Side-chain swaps in a nanobody against a Parcubacteria Nudix hydrolase

The starting design is a 120-residue nanobody that sits against strands and loops of a Nudix hydrolase domain-containing protein from the Parcubacteria group. All structures and outcomes here are predicted by computation, and none has been measured.

Target sequence: MKIRVRAVIVVNGLILLIHRIKEGLEYWVFPGGGVEESDRSPEQALERECLEEIGVVVRVDNVFADEIKEDVAERELFYRCEILSGEVGTGKGPEFQPGSNYKGTYDFQWIPVAELGRYDAKPETIKNKVIEEVT

Starting nanobody: DVQLVESGGGLVQAGGSLGLSCAASGTIDGYLSFGWYRQAPGKQREMVATSNDVGITNYADSAKGRFTISRDNAKNTVYLQMNSLKPEDTAVYYCNYFPLRPGGRAKLYWGQGTQVTVSS

The predicted pose of the binder on its target:
């Protein structure tokens, strides 16, 4: 089963998402990536992904959500994270990862959680959980 | 680069009031987002109040009705007025400054913190 890790990063009521435009579709996704064999844990994989993709050092806090997609044998773990240092936007991005195929356009956006309902953020279940539980 | 200096912490009796300030210096540009957070012993740091550059404020439930965030943009200073203080409000209070730049670029700045102690 493949494990993916995602960061829920909120600062001053703003959540960090990746804005994607691909084939006329516009949507927002949580930062993160796949757990690799060299990672010691899902948490350490997420620390690595945040540094590589975003350019920040994070502390990985609690599990926010744990979603299993049995039809494709994948598990997706969402963690609350706190930025400790670095600057968002200085990372290498997902196109530099082995096996990555992020060919669409993307950028980082900070979206007010209060306005998140008008964004097509994926997965919808996690978007709704953020709206209900994160201030 | 930006430096934040909190002041106004101290010892106060329950039911009392205390005003905190956070002066920002250095290159202050971009989207002006400030926040007050606190960390009690053995707990994670939690948001108390935030203010953005269009005057929208947000408060944690524990702060609503008792605490007020305000700002003086000419002085690059953000304030937290705390009223009806309770022993549960005892914590180190930190301000942050979170300027957003084009392309989603952002760097989070924290102050050193100021201790607030509320005695019963």
């Amino acid at each position: 089963m493949k494990i993916r890790v995602r960061a829920v990063i909120v600062v001053n009521g703003l959540i960090l998402l990746i804005h994607r435009i691909k084939e006329g579709l516009e949507y927002w996704v949580f930062p993160g990536g796949g757990v690799e064999e060299s990672d010691r844990s899902p948490e350490q994989a997420l620390e690595r992904e945040c540094l590589e993709e975003i350019g920040v050092v994070v502390r990985v806090d609690n599990v926010f959500a744990d979603e299993i997609k049995e039809d494709v044998a994948e598990r997706e773990l969402f963690y609350r994270c706190e930025i400790l240092s670095g600057e968002v936007g200085t990372g290498k991005g997902p196109e530099f990862q082995p096996g990555s195929n992020y060919k669409g356009t993307y950028d980082f956006q900070w979206i007010p959680v209060a306005e998140l309902g008008r964004y097509d953020a994926k997965p919808e279940t996690i978007k709704n959980k953020v709206i209900e539980e994160v201030t | 680069d930006v430096q934040l200096v909190e002041s106004g912490g101290g010892l106060v009796q329950a039911g009392g009031s205390l005003g905190l300030s956070c002066a920002a210096s250095g290159t202050i540009d971009g989207y002006l987002s400030f926040g007050w957070y606190r960390q009690a012993p053995g707990k994670q740091r939690e948001m108390v109040a935030t203010s953005n550059d269009v005057g929208i404020t947000n408060y944690a439930d524990s702060a609503k009705g008792r605490f007020t965030i305000s700002r003086d943009n000419a002085k690059n200073t953000v304030y937290l007025q705390m009223n009806s203080l309770k022993p549960e409000d005892t914590a180190v209070y930190y301000c942050n400054y979170f300027p957003l730049r084009p392309g989603g670029r952002a760097k989070l700045y924290w102050g050193q913190g100021t201790q607030v102690t509320v005695s019963s």

Numbering runs sequentially along each chain rather than by an antibody scheme, and residues belong to the nanobody unless labelled as the target's. Ser33, Tyr37 and Asn96 hydrogen-bond to target Asn12, with Thr50 packed alongside. In the framework, Arg45 forms a salt bridge with target Glu82, and Met47 rests on target Thr135. CDR3 covers target Val11, Leu14 and Trp110 and follows the target loop from Glu87 to Gly89. Each step alters the reference, the best design so far.

The first step combines Phe34Val in CDR1, Asn52Asp in CDR2, and Phe98Leu and Lys107Arg in CDR3. Phe34 grazes target Asn12, Asn52 has no stable contact, Phe98 lies on target Val11, Leu14 and Trp110, and Lys107 leans on target Glu87. Predicted affinity rises, and all four swaps enter the reference. Leu98 retains target Val11 and Trp110, Arg107 adds a salt bridge to target Glu87, and Gly104 gains a backbone hydrogen bond with target Phe108. Contacts at 34 and 52 are unchanged. CDR3 may be better seated, but this step cannot apportion the credit.

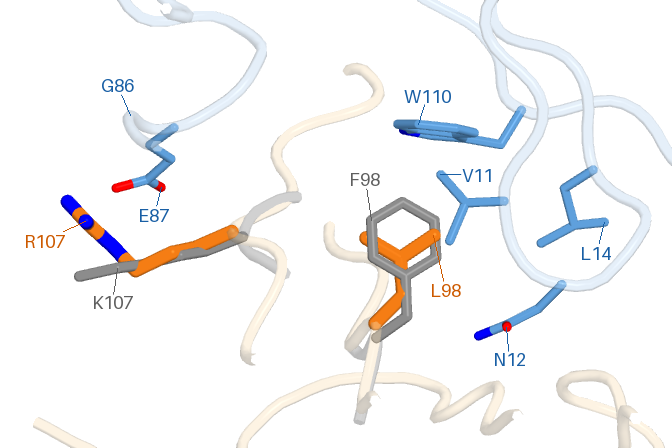
Phe98Leu and Lys107Arg near target Val11, Leu14, Glu87 and Trp110, with old side chains gray, new ones orange and target residues blue. Here and below, any dashes link polar atoms that lie close in one sampled model; the text follows the consensus of the predictions, so the two can differ.

The second step makes Ser33Glu, Thr50Tyr, Asn96Tyr and Gly104Ile. The first three positions surround target Asn12, while Gly104 bonds through its backbone to target Phe108 and Trp110. The variant is far inferior by the score. The nanobody docks differently, with Glu33 and Tyr50 against target Lys22 and Ile104 lacking a partner. The larger side chains probably cannot fit the original site.

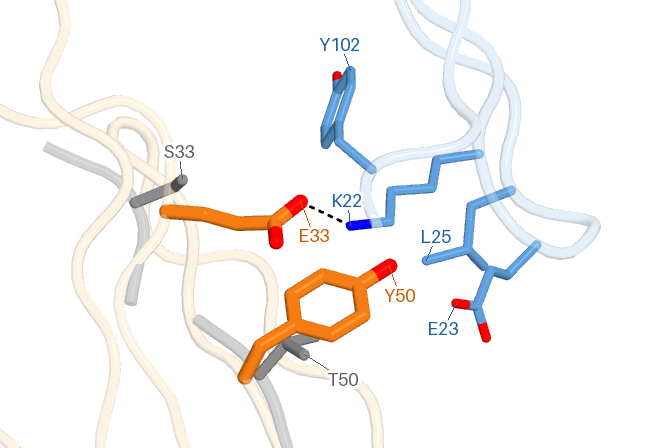
Ser33Glu and Thr50Tyr near target Lys22 and Tyr102, with the reference overlaid on the variant's pose.

Next, Leu108Thr replaces the CDR3 leucine that lies against target Val11. This is predicted to be very harmful, and no reliable binding mode emerges. Threonine is shorter and more polar, so it likely leaves an important hydrophobic contact unfilled.

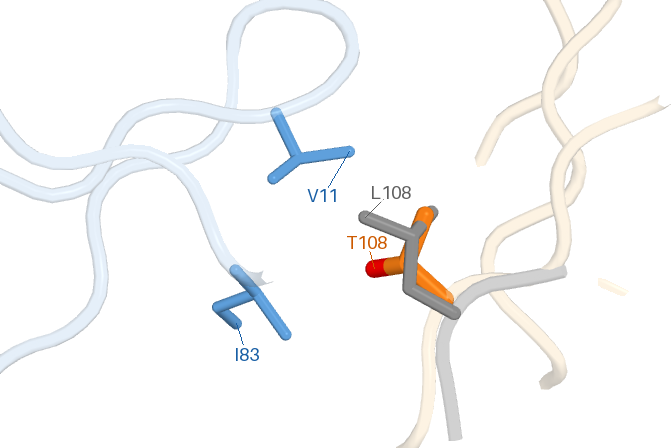
Leu108Thr near target Val11 and Ile83, placed on the reference pose.

Gly103Pro alters a CDR3 residue that only brushes target Asp107 and Phe108. Predicted affinity falls. Pro103 makes no lasting contact, and Gly104 loses its hydrogen bonds to target Phe108 and Trp110. Proline's ring restricts the backbone and may prevent the turn that presents its neighbor.

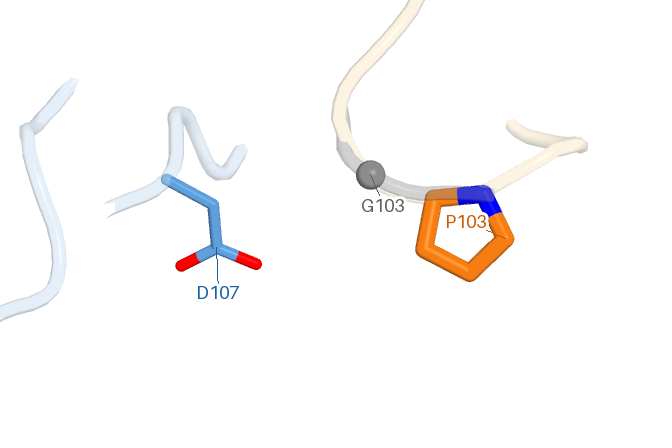
Gly103Pro beside target Asp107.

The fifth step joins Gly35Asn, Arg105Glu, Ala106Ser and Arg107Ser. Gly35 is at the edge of target Asn12, the arginines pair with target Glu87, and Ala106 rests on target Trp110 while bonding to the backbone of target Val88. The result is much inferior by the score, and its placement is uncertain. Removing positive charge and putting an acid near target Glu87 is a plausible cause, though the swaps are not separated.

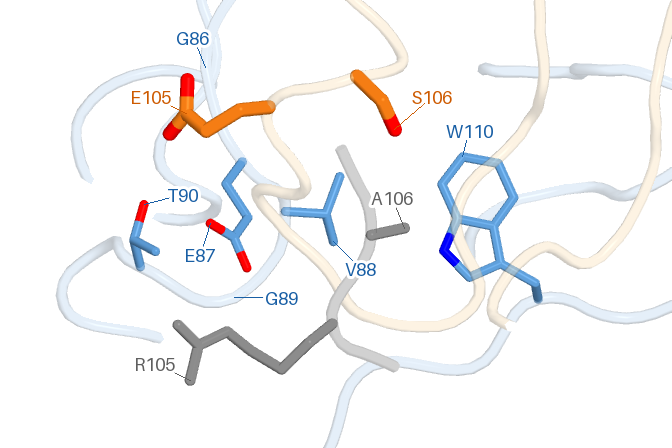
Arg105Glu and Ala106Ser near target Glu87, Val88 and Trp110, placed on the reference pose.

Ser33Ala, Leu98Pro, Leu100Val and Ala106Val follow together. Ser33 bonds to target Asn12, and the other three pack around target Trp110. Predicted affinity falls steeply, with no dependable pose. The lost hydroxyl, the shortened leucines or the added branching at 106 could each contribute.

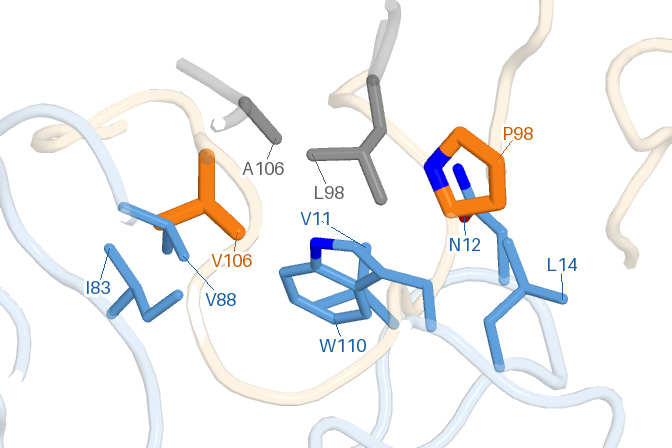
Ala106Val and Leu98Pro near target Val11, Val88 and Trp110, placed on the reference pose.

The seventh step makes Val34Thr and Thr50Leu, both beside target Asn12, with Arg105Ser and Ala106Met, which face target Glu87 and Val88 respectively. The set is predicted to be strongly harmful. Ser105 offers target Glu87 a hydrogen bond in place of the salt bridge, and Met106 packs against target Val88 and Trp110 but loses its backbone bond. Gly104's hydrogen bonds and Arg101's salt bridge also vanish, suggesting that CDR3 is displaced.

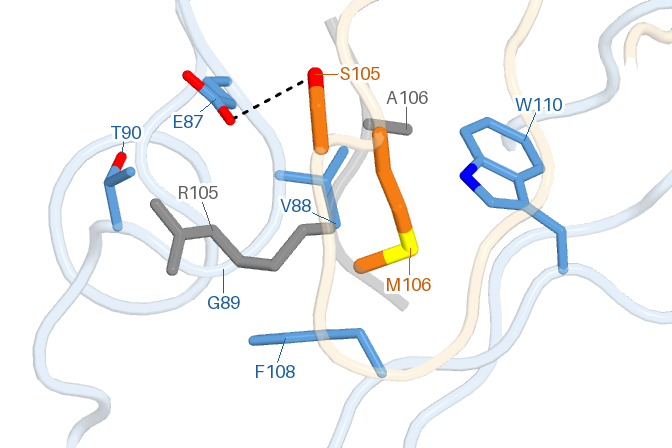
Ala106Met and Arg105Ser near target Glu87, Val88 and Trp110.

Gly104Tyr changes the residue whose backbone meets target Phe108 and Trp110. Predicted affinity drops sharply. Tyr104 finds no partner, Arg101 and Arg105 release target Glu87, and Ala106 leaves target Trp110. Together with the isoleucine variant, this suggests the turn needs glycine's small size or backbone freedom.

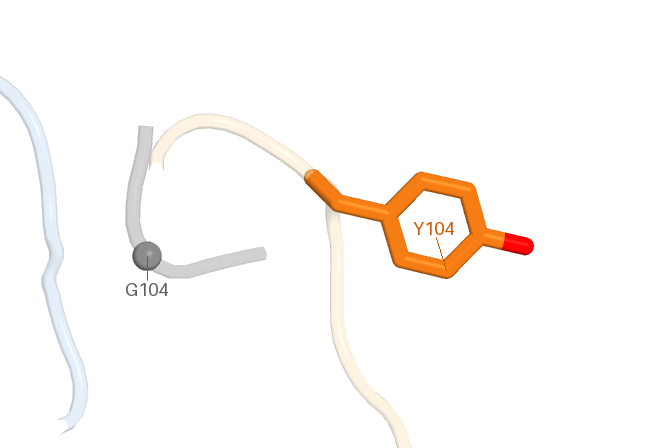
Gly104Tyr, with the reference overlaid on the variant's pose and no target residue near enough to draw.

The ninth step combines Leu100Val, Gly103Asp, Ala106Phe and Leu108His. Leu100 and Ala106 contact target Trp110, Gly103 skims target Asp107, and Leu108 covers target Val11. The design is far inferior by the score and cannot be placed with confidence. Crowding, charge repulsion and lost hydrophobic packing are all possible explanations.

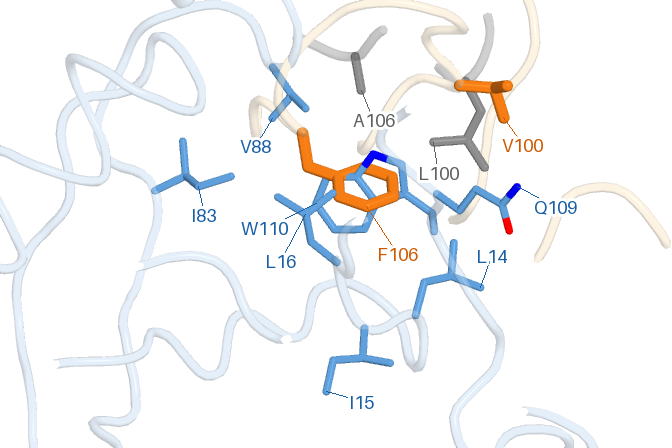
Ala106Phe and Leu100Val near target Leu14, Val88 and Trp110, placed on the reference pose.

Gly30Arg modifies a CDR1 position with no persistent target contact. It is predicted to be very harmful. Arg30 makes no contact either, but Leu32 replaces Leu100 on target Trp110, and Gly104's hydrogen bonds disappear. The effect seems indirect, perhaps a change in CDR1 shape that disturbs CDR3.

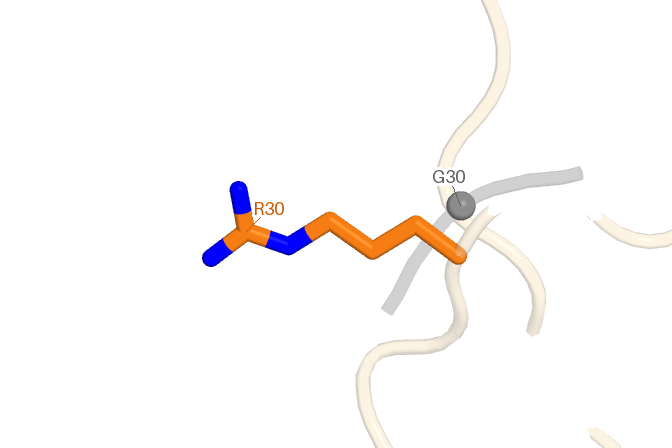
Gly30Arg, with no target residue near enough to draw.

Val34Phe restores the starting residue at a position on the fringe of target Asn12. Predicted affinity falls. Phe34 is equally peripheral, and Arg105 gains packing on target Glu87 and Thr90. These contacts do not explain the decline, but the reversal suggests that Val34 contributed to the first step's gain.

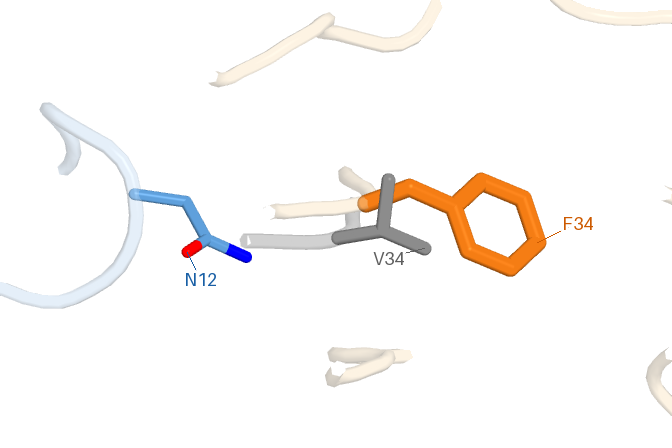
Val34Phe beside target Asn12.

Arg101Lys exchanges a CDR3 residue that forms a salt bridge with target Glu87. The variant is superior by the score and becomes the reference. Lys101 has no regular target contact, so the contacts give no clear reason. With Arg105 and Arg107 already engaging that glutamate, the lost bridge may be dispensable.

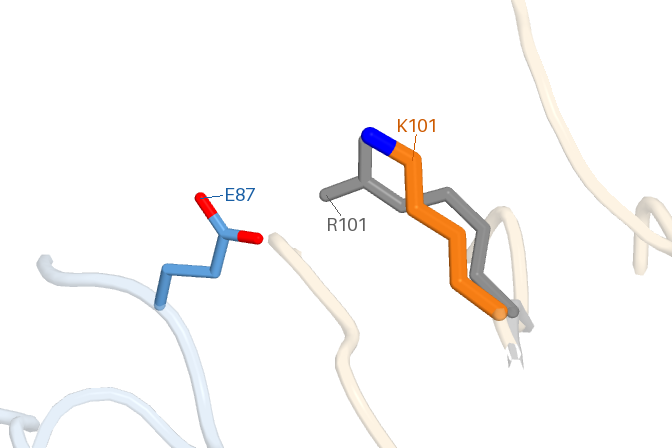
Arg101Lys near target Glu87.

Ala106Thr enlarges the residue that rests on target Trp110 and bonds to the backbone of target Val88. The swap is predicted to be harmful. Thr106 keeps these contacts and adds a hydrogen bond to target Trp110, but Gly104's hydrogen bonds and Arg105's salt bridge are lost. Even modest extra bulk appears to shift the loop.

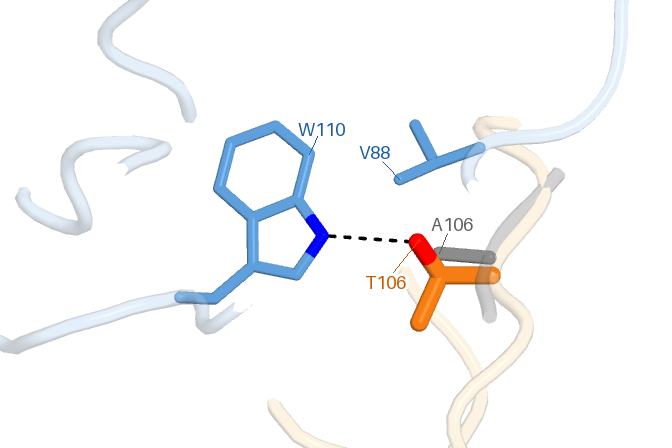
Ala106Thr near target Val88 and Trp110.

Arg107Lys returns the starting residue to a position that packs against and ion-pairs with target Glu87. It is predicted to be harmless, scoring about the same, and the reference keeps arginine. Lys107 retains the packing without the salt bridge, which therefore seems to add little.

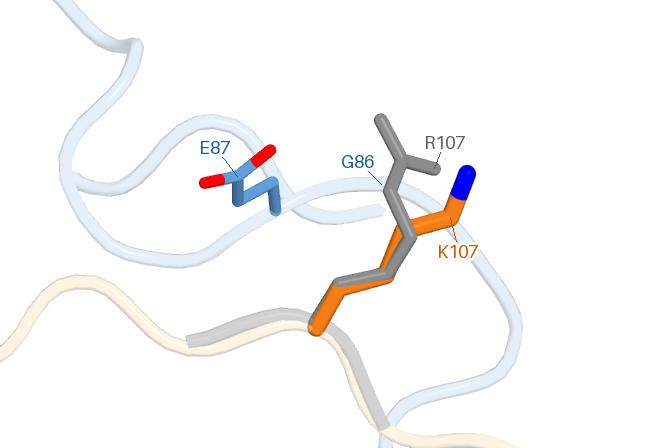
Arg107Lys near target Gly86 and Glu87.

Ala106Met, now on its own, replaces the methyl group on target Trp110. Predicted affinity falls a long way. Met106 preserves alanine's contacts and Lys101 reaches target Glu87, but Leu32 supplants Leu100 on target Trp110 and Gly104 comes unbonded. The long side chain probably pushes the neighboring turn out of position.

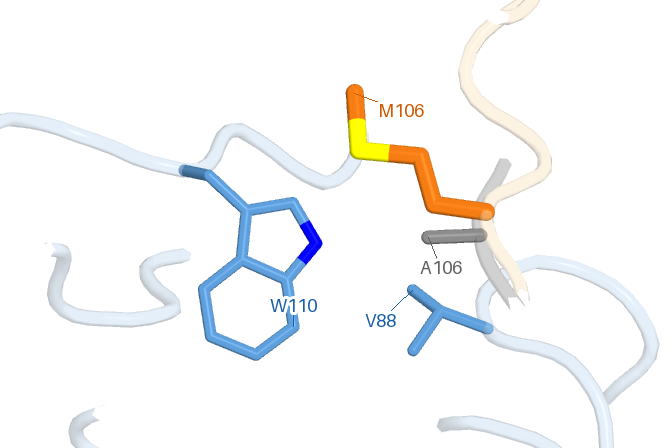
Ala106Met near target Val88 and Trp110.

Ala106Tyr puts an aromatic ring at the same site, by target Val88 and Trp110. It is markedly inferior by the score. Tyr106 packs widely over target Val88, Phe108 and Trp110, and Leu100 reaches target Leu14, yet Gly104's hydrogen bonds and Arg105's salt bridge go. As with threonine and methionine, added bulk seems to cost the loop its fit.

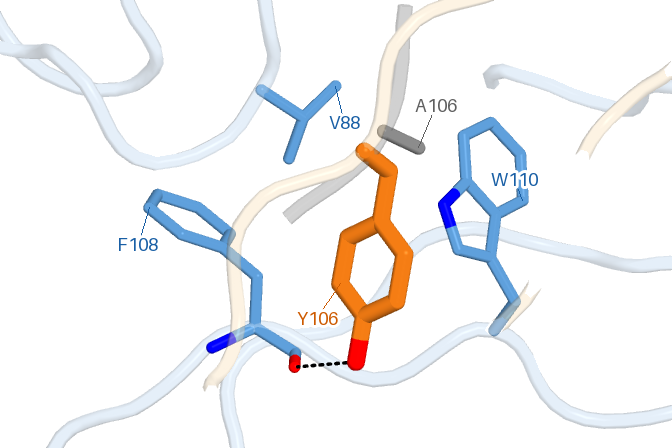
Ala106Tyr near target Val88, Phe108 and Trp110.

The best design overall carries Phe34Val, Asn52Asp, Phe98Leu, Arg101Lys and Lys107Arg. It is far superior to the start by the score, with a confidently predicted interface in which Gly103 also bonds to the backbone of target Phe108.

Final nanobody: DVQLVESGGGLVQAGGSLGLSCAASGTIDGYLSVGWYRQAPGKQREMVATSDDVGITNYADSAKGRFTISRDNAKNTVYLQMNSLKPEDTAVYYCNYLPLKPGGRARLYWGQGTQVTVSS

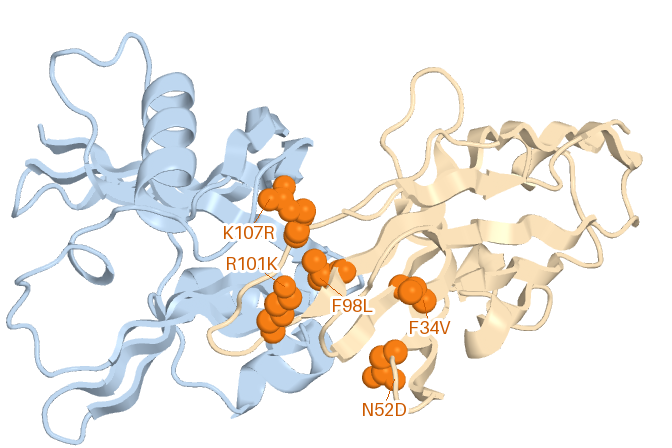
The final complex, with the target pale blue, the nanobody pale orange and side chains that differ from the start as orange spheres.

The predictions favor a binder that covers target Val11 and Trp110 with leucines at 98, 100 and 108, and lays its CDR3 backbone against target Val88, Phe108 and Trp110. That fit appears to need glycine at 103 and 104 and a side chain as small as alanine at 106. Ser33, Tyr37 and Asn96 supply hydrogen bonds to target Asn12, and Arg45 pairs with target Glu82, although none was tested alone. Positive charge near target Glu87 seems suitable, with Arg105 retained, either basic residue at 107 and lysine preferred at 101. Valine is favored over phenylalanine at 34. The predictions argue against bulk at 104 or 106, proline at 103, a short polar residue at 108 and arginine at 30. New side-chain contacts do not appear to make up for losing the backbone hydrogen bonds at Gly104.